# Shaping a nanobody against a Romboutsia oxidase

The target is a pyridoxamine 5'-phosphate oxidase protein from Romboutsia: MENIINNQKSLMISSLNENKLPEISYAPFVMIDKDIYLYLSKAASHYYNLTNDKNCSVMIIEDEKDSKTIFARKRVSFECEATKLENADEAIYNKFDEVHDPSMMMVLKTLDFDIFKLNIKSGRLVKGFGQAFDINIKNKEFELIQVKEINHKGK

The starting design is a 123-residue nanobody: EVQLVESGGGLVKPGGSLRLSCAASGFTVSKYVTAWFRQAPGKEREFVSAINWDGRTQYADSVKGRFTISRDNAKNSLYLQMNSLRAEDTAVYYCARFGKLDYDPSFFDDIYWGQGTLVTVSS

Computed backbone of the complex, before any changes:
């Protein structure tokens, strides 16, 4: 799971617009401890979508050219609750500088951007054919449960 | 055609001042994010200062308090006033235009660079 997340610098976002219809977008992200942080512009609709409705889904997916087949493309998705941070910790900005180009991050600071924290509630990981896992949060850790056949006889 | 032409570089002693100019054509400077970058010999190009369409500015920590970015809408030009110059400010200075879009990949895919102007700070 960490390899999929660490090999990507942006993620896809599904959010609800003012008419309660889904919108798709993407943004640069960083992950710190089990939370996702986004840097979103006030000029983009997903800023307002996530301000008005905290529920969202995100996907981090391997590049198509790096996949053996589109049917087993490695990916992780998360169901999240978004919170706009009024006073984000400096550590979050330092992580953005570490993961992204610091010179380009300085250009973005001339614009109306805010940090959004995505609190992960659940997810799904696909590592390959027959390797799909539900992701639960338990005691601040990711708990992976394979999706394939569960024997109802007490296990 | 988008063009950016820097001028005003030269040789100056430590503690001196220079004003760099960037004449823009093919776009309106006040409608975009525009910036100054610099590249010292053997180093990567680095951020110096930027100004957006509503006049907000950013400065690299190394130049804050010494350099001032500005624009003149009537002349469609971007400026960098450089005061209290130091040897480490020696570089080729580039004017750049970024996109109008917020954080969208096209914002960084549509960067236009000038040819650069050399600033040398030496005794």
């Amino acid at each position: 799971m960490e390899n999929i997340i660490n090999n990507q610098k942006s993620l896809m976002i599904s959010s609800l617009n003012e008419n309660k219809l889904p919108e798709i977008s993407y943004a640069p992200f960083v992950m710190i401890d089990k939370d996702i942080y986004l840097y979103l512009s006030k000029a983009a609709s997903h800023y307002y979508n996530l301000t008005n409705d905290k529920n969202c889904s995100v996907m981090i997916i391997e590049d198509e050219k790096d996949s053996k087949t589109i049917f087993a493309r490695k990916r992780v998705s998360f169901e999240c609750e978004a919170t706009k941070l009024e006073n984000a910790d400096e550590a979050i900005y330092n992580k953005f500088d570490e993961v992204h180009d610091p010179s380009m991050m300085m250009v973005l600071k001339t614009l109306d951007f805010d940090i959004f924290k995505l609190n992960i509630k659940s997810g799904r990981l696909v590592k390959g054919f027959g390797q799909a896992f539900d992701i639960n949060i338990k005691n601040k850790e990711f708990e992976l449960i394979q999706v394939k056949e569960i024997n109802h006889k007490g296990k | 055609e988008v063009q950016l032409v820097e001028s005003g570089g030269g040789l100056v002693k430590p503690g001196g001042s220079l004003r760099l100019s960037c004449a823009a054509s093919g776009f309106t400077v006040s409608k975009y994010v525009t910036a100054w970058f610099r590249q010292a010999p053997g180093k990567e190009r680095e951020f110096v200062s930027a100004i957006n369409w509503d006049g907000r500015t950013q400065y690299a920590d190394s130049v804050k308090g010494r350099f001032t970015i500005s624009r003149d809408n009537a002349k469609n030009s971007l400026y960098l006033q450089m005061n209290s110059l130091r040897a480490e400010d020696t570089a080729v200075y580039y004017c750049a235009r970024f996109g109008k879009l917020d954080y969208d990949p096209s914002f960084f895919d549509d960067i236009y660079w000038g040819q650069g102007t050399l600033v040398t700070v030496s005794s």

Every structure and outcome here is computed, not measured. Numbering runs sequentially along each chain and follows no antibody scheme.

The nanobody sits against the target helix spanning S103 to T110. Framework residues F37 and F47, with F98, F107 and F108 of the CDR3 loop, cover its hydrophobic face. N52 and Q58 of CDR2 hydrogen-bond to the helix's end. Just beyond, binder V33, W53 and R56 meet target L111, and R56 forms a salt bridge with target D112. CDR3 also reaches target Y26, P28, A43 and F113.

## Round 1

The swaps are Q58->E, D104->Y and P105->N. Binder Q58 hydrogen-bonds to the backbone of target K109, while D104 grazes target Y26 and P105 rests against it. In the starting design, these swaps seem favorable to predicted binding, and the result becomes the working design.

Y104 lies against target A27, P28 and F113 and hydrogen-bonds to the Y39 backbone, while binder R56 gains backbone bonds to target T110 and L111. These gains may outweigh E58's lost hydrogen bond and N105's looser contact.

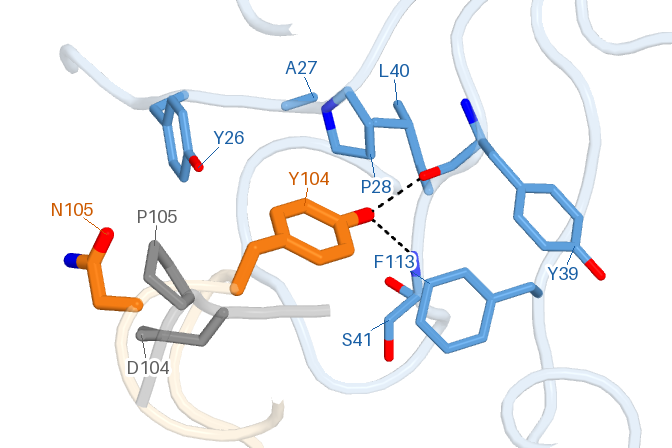
D104->Y and P105->N near target Y26, P28, Y39 and F113, with old side chains gray, new ones orange and target residues blue. Throughout, dashed lines are the polar contacts of just the one model drawn; a bond that most other predictions lack is treated as absent in the text.

## Round 2

Next come R56->V, L101->M and Y104->I. R56 holds target T110, L111 and D112, L101 touches target A43, L111 and F113, and Y104 sits by target P28. Given these swaps, the binder is expected to bind worse, so they are dropped.

V56 and I104 only skim the target, and M101 loses target A43. Losing both the salt bridge and the tyrosine's broad contact probably matters.

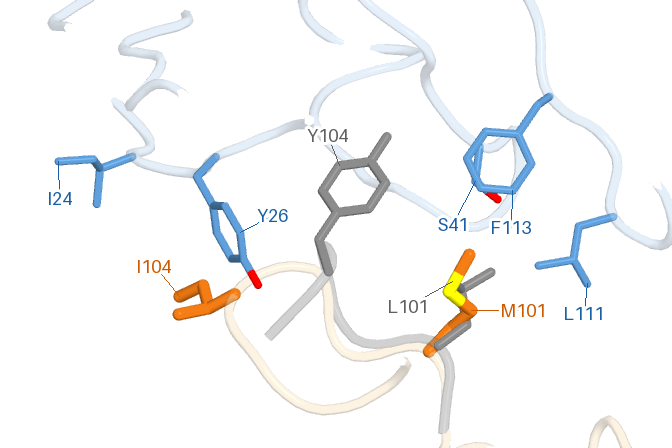
Y104->I and L101->M near target Y26, L111 and F113, with the old binder overlaid on the new pose.

## Round 3

This round tries N52->S, Y103->K and N105->T. N52 bonds to the backbone of target T110, Y103 now lies along target A44, S45 and H46, and N105 brushes target Y26. The prediction is a better binder than the working design, and all three are kept.

S52 preserves the hydrogen bond and settles against target T110, K103 bonds backbone to backbone with target S45, and T105 rests on target Y26. A closer fit at binder positions 52 and 105 may explain the gain.

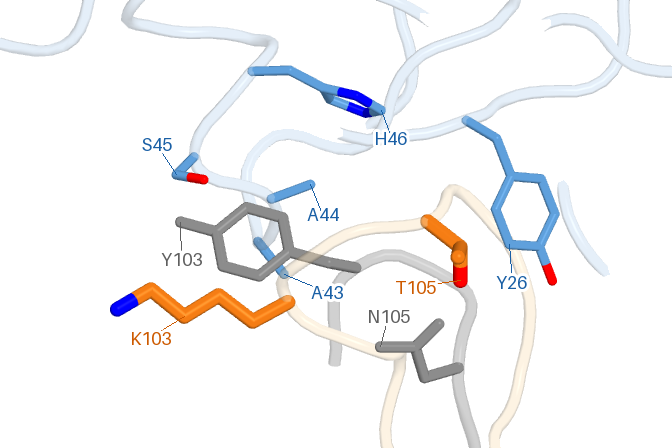
Y103->K and N105->T near target Y26 and S45, with the old binder overlaid on the new pose.

## Round 4

The swaps are R56->N, K103->Q and T105->D, at residues contacting target D112, S45 and Y26 respectively. Per the model, they probably impair recognition, and they are discarded.

N56 still bonds to target T110 but cannot form the salt bridge. Q103 and D105 make only glancing contact, and binder S52 loses its hydrogen bond, suggesting that both loops loosen.

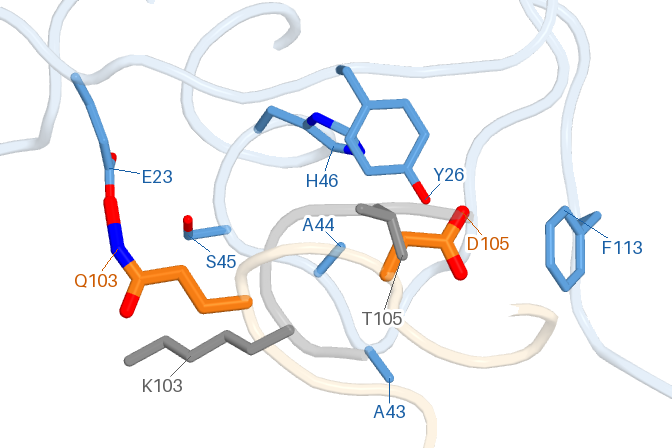
K103->Q and T105->D near target E23, Y26 and S45.

## Round 5

Here the binder receives W53->M, E58->D and S106->T. W53 touches target L111, E58 lies against target K109 and T110, and S106 bonds to the backbone of target Y39. Together the swaps greatly weaken predicted binding and are dropped.

No reliable bound arrangement emerges, so contacts cannot show which swap is responsible.

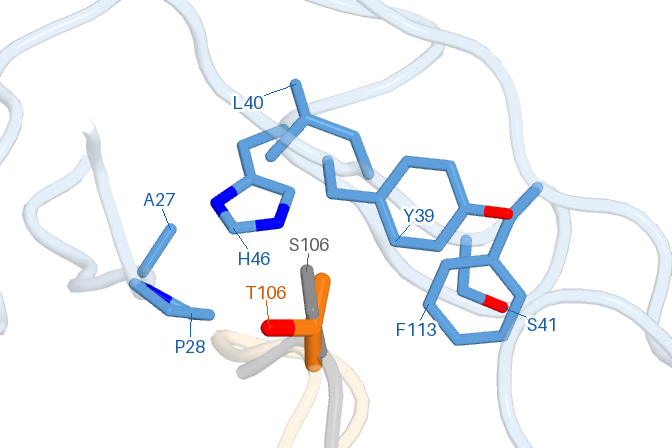
S106->T near target Y39, S41 and F113.

## Round 6

Next are E58->Q, Y104->A and T105->S. E58 meets target K109 and T110, Y104 by now only skims target E23 to Y26, S45 and H46, and T105 rests on target Y26. In the working design, this set seems strongly unfavorable to predicted binding and is not kept.

Q58 keeps the same neighbors, A104 has no lasting contact, and S105 merely grazes target Y26. These modest changes explain the large drop poorly, though the tyrosine may help shape CDR3.

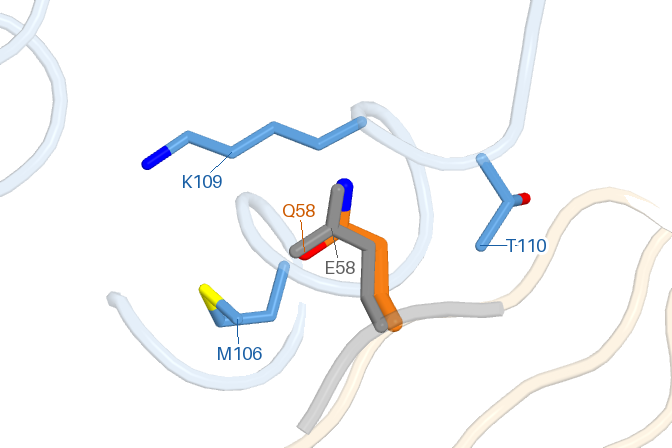
E58->Q beside target M106, K109 and T110.

## Round 7

This round combines F98->A, L101->I and Y104->W. F98 covers target M104 and V107, L101 touches target A43, L111 and F113, and Y104 makes light contact. With these swaps, the binder is expected to bind far worse, and the working design stands.

The model cannot place the binder with confidence. Removing a ring from the helix face is a plausible but untested cause.

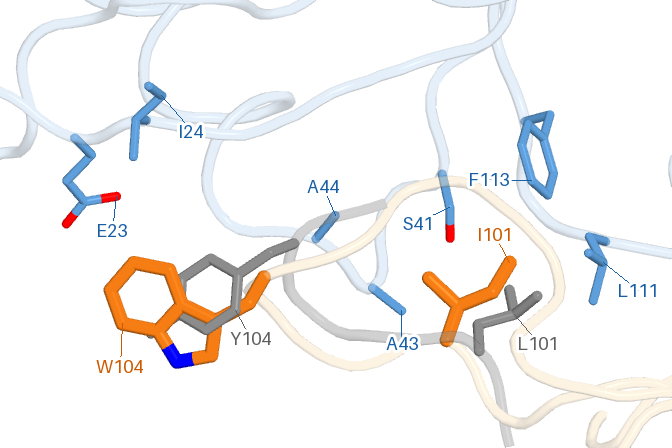
L101->I and Y104->W near target E23, A43, L111 and F113.

## Round 8

The swaps are F98->V, F107->Q and I111->M. F98 covers target M104 and V107, F107 touches target L108, and binder I111 grazes target M104. The predicted result is a poorer binder, which is set aside.

M111 reaches target M104 and Q107 turns toward target Y26 and P28. However, V98 retains only target V107, and binder F37 loses both target M104 and V107. Thinner hydrophobic cover on the helix is the likely cost.

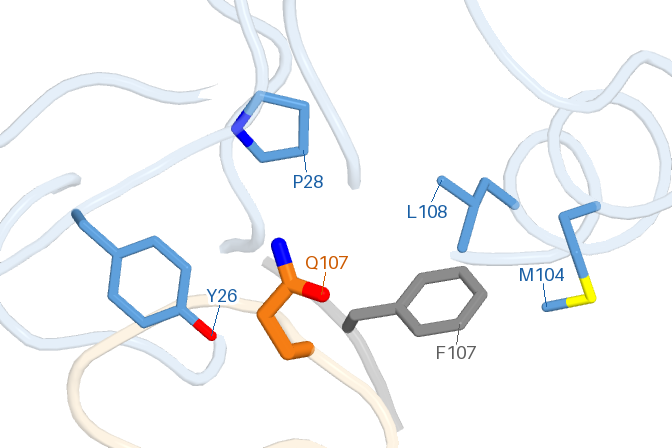
F107->Q among target Y26, P28, M104 and L108.

## Round 9

Now come W53->Y, K103->F and T105->W, at residues contacting target L111, S45 and Y26 respectively. Per the model, they probably impair recognition, so none is kept.

Y53 and W105 retain those partners, but F103 loses the backbone bond and only brushes target I24. Binder D54 also comes close to target D112, and repulsion between the two acids may add to the loss.

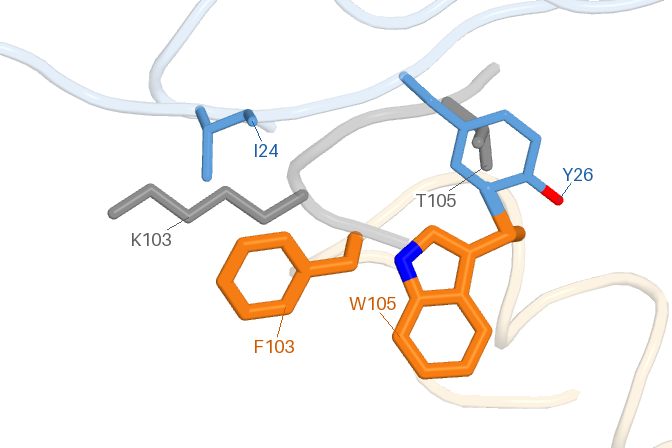
T105->W and K103->F near target I24 and Y26, with the old binder overlaid on the new pose.

## Round 10

This round tries R56->N, T105->W and S106->N. R56 pairs with target D112, T105 touches target Y26, and S106 bonds to target Y39. The combination weakens modelled binding and is dropped.

W105 spreads across target Y26, A27, P28, L108 and F113, and binder K103 trades its backbone bond for a salt bridge with target E23. Apparently this does not repay losing R56's salt bridge and the contacts at binder position 106.

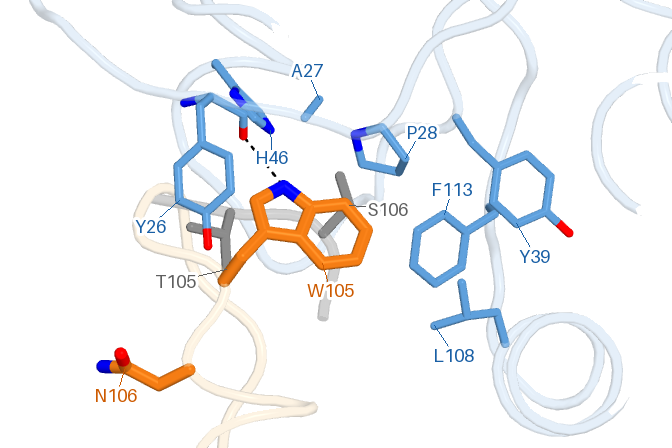
T105->W and S106->N near target Y26, P28, Y39 and F113.

## Round 11

The swaps are V33->Q, S106->G and F107->Y, at residues contacting target L111, Y39 and L108 respectively. They seem inconsequential for predicted binding, and the working design stays unchanged.

Q33 hydrogen-bonds to target V107 and T110. G106 makes little contact, but Y107 takes over the bond to target Y39 and lies against target Y26, A27, P28 and F113. Gains and losses may simply cancel.

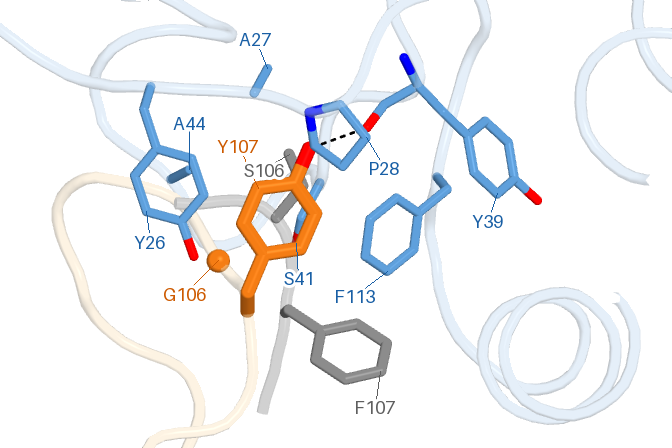
F107->Y and S106->G near target Y26, P28, Y39 and F113.

## Round 12

Next are R56->Y and T105->F. R56 engages target T110, L111 and D112, and T105 touches target Y26. Given this pair, the binder is expected to bind far worse, so both are discarded.

F105 covers target Y26, P28 and F113, but Y56 only grazes target T110 and binder K103 loses its backbone bond. Again, an added ring in CDR3 seems unable to offset the arginine's loss.

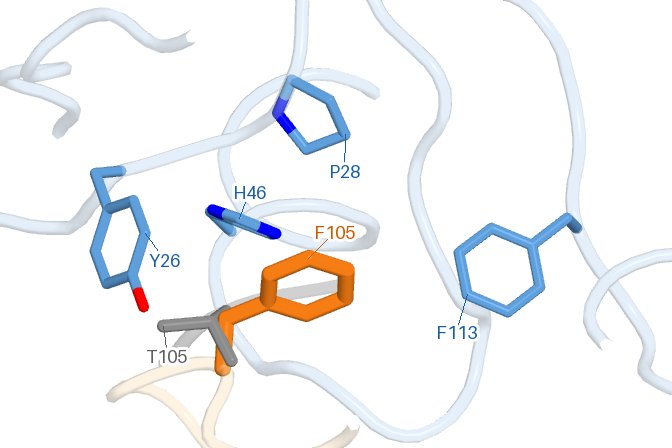
T105->F near target Y26, P28, H46 and F113.

## Round 13

The binder receives S52->Y and Y104->E. S52 bonds to the backbone of target T110, while Y104 skims the strand carrying target E23. The prediction is a much poorer binder, and neither swap is kept.

No dependable complex is found. Crowding at binder position 52 and repulsion from target E23 are possibilities only.

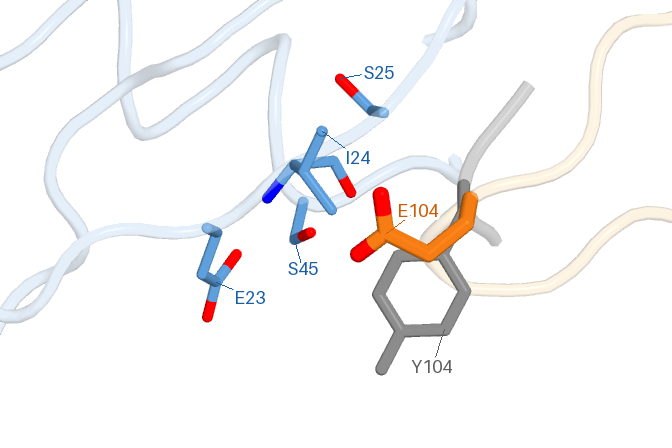
Y104->E near target E23, I24, S25 and S45.

## Round 14

This round pairs R56->Y with E58->Y. Between them, the old residues cover target K109 through D112. Per the model, the swaps probably impair recognition severely, and they are dropped.

Y56 finds no stable partner, Y58 keeps only target T110, and binder S52 loses its hold there. The two rings appear to unseat CDR2 from the helix's end.

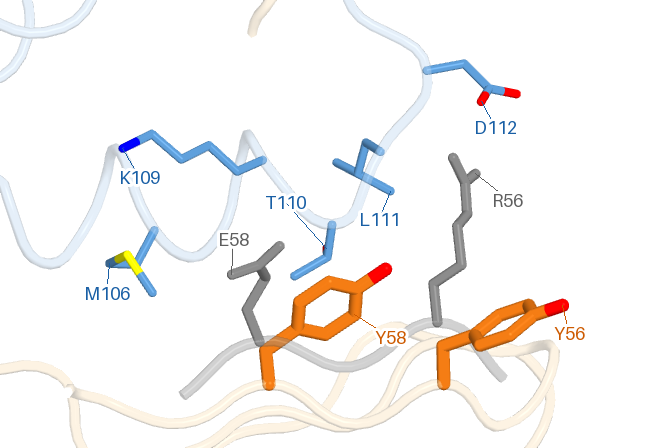
E58->Y and R56->Y near target K109, T110, L111 and D112.

## Round 15

The swaps are T57->F and E58->D. T57 brushes target T110, and E58 lies against target K109 and T110. The pair greatly weakens computed binding and is set aside.

F57 adds no firm contact, D58 only skims the helix, and binder D54 approaches the like-charged target D112. Aspartate keeps glutamate's charge but is shorter, so reach may matter, although F57 could share the blame.

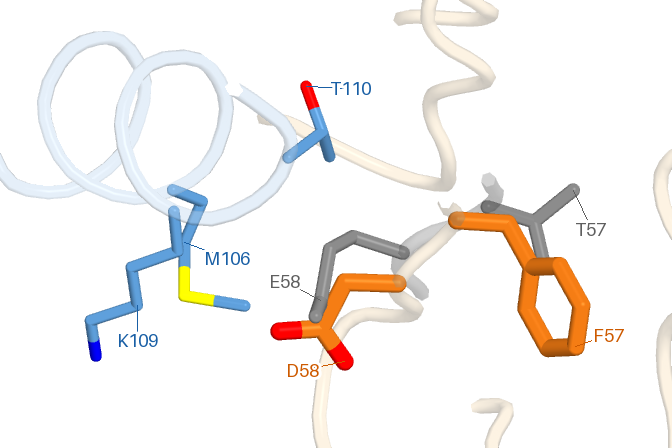
E58->D and T57->F beside target M106, K109 and T110.

## Round 16

Now come T105->S and F107->L. T105 touches target Y26, and F107 touches target L108. In the working design, the pair seems favorable to predicted binding and is carried forward.

S105 stays on target Y26, while L107 moves to target Y26 and P28. Binder K103 adds contact with target S45, and binder S106 with target L40. The smaller side chains may let CDR3 settle closer.

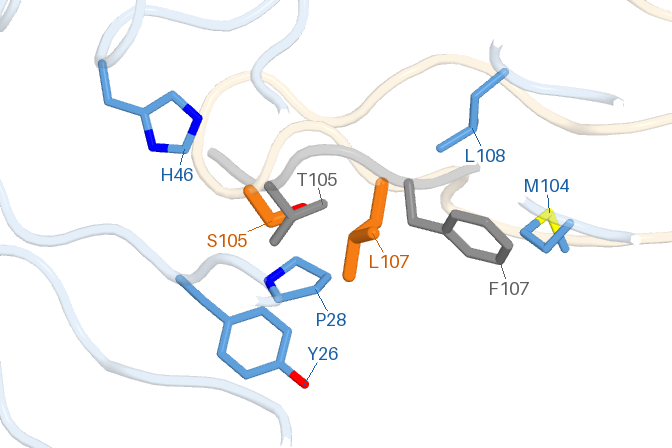
F107->L and T105->S near target Y26, P28 and L108.

## Round 17

This round tries S52->Y, R56->L and S106->Q. S52 and R56 bond to target T110, R56 also pairs with target D112, and S106 now hydrogen-bonds to target S41 and H46. With these swaps, the binder is expected to bind far worse, and the working design stands.

No trustworthy pose results, so disruption of these polar contacts remains an inference.

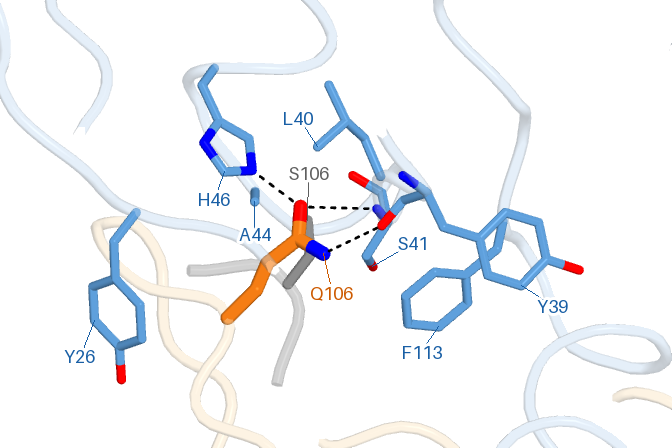
S106->Q near target L40, S41 and H46.

## What this target wants

The best design carries the swaps of rounds 1, 3 and 16: EVQLVESGGGLVKPGGSLRLSCAASGFTVSKYVTAWFRQAPGKEREFVSAISWDGRTEYADSVKGRFTISRDNAKNSLYLQMNSLRAEDTAVYYCARFGKLDKYSSLFDDIYWGQGTLVTVSS

Its net changes are N52->S, Q58->E, Y103->K, D104->Y, P105->S and F107->L. It is predicted to bind far better than the start, with moderate confidence in the interface.

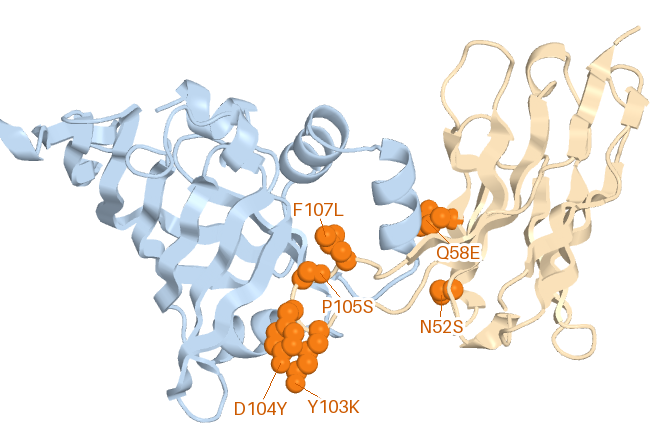
The final complex, with the target pale blue, the binder pale orange and side chains that differ from the start as orange spheres.

Because swaps always come in groups, preferences at single positions are inferred. The predictions favor aromatic cover on the target helix around M104 and V107, supplied by binder F37, F47, F98 and F108, with hydrophobic V33, W53 and L101 around target L111. At the helix's end they favor a small hydrogen-bonding residue at binder position 52, arginine at 56 to reach target D112, and glutamate at 58.

In CDR3 they favor K103 with its backbone bond to target S45, tyrosine at 104 beside target E23 and Y26, small polar residues at 105 and 106, and leucine at 107 against target Y26 and P28.

The changes to avoid are those seen only in designs predicted to be weaker: replacing binder R56 or Y104, shrinking F98, shortening E58, or putting an aromatic ring at position 52 or 105.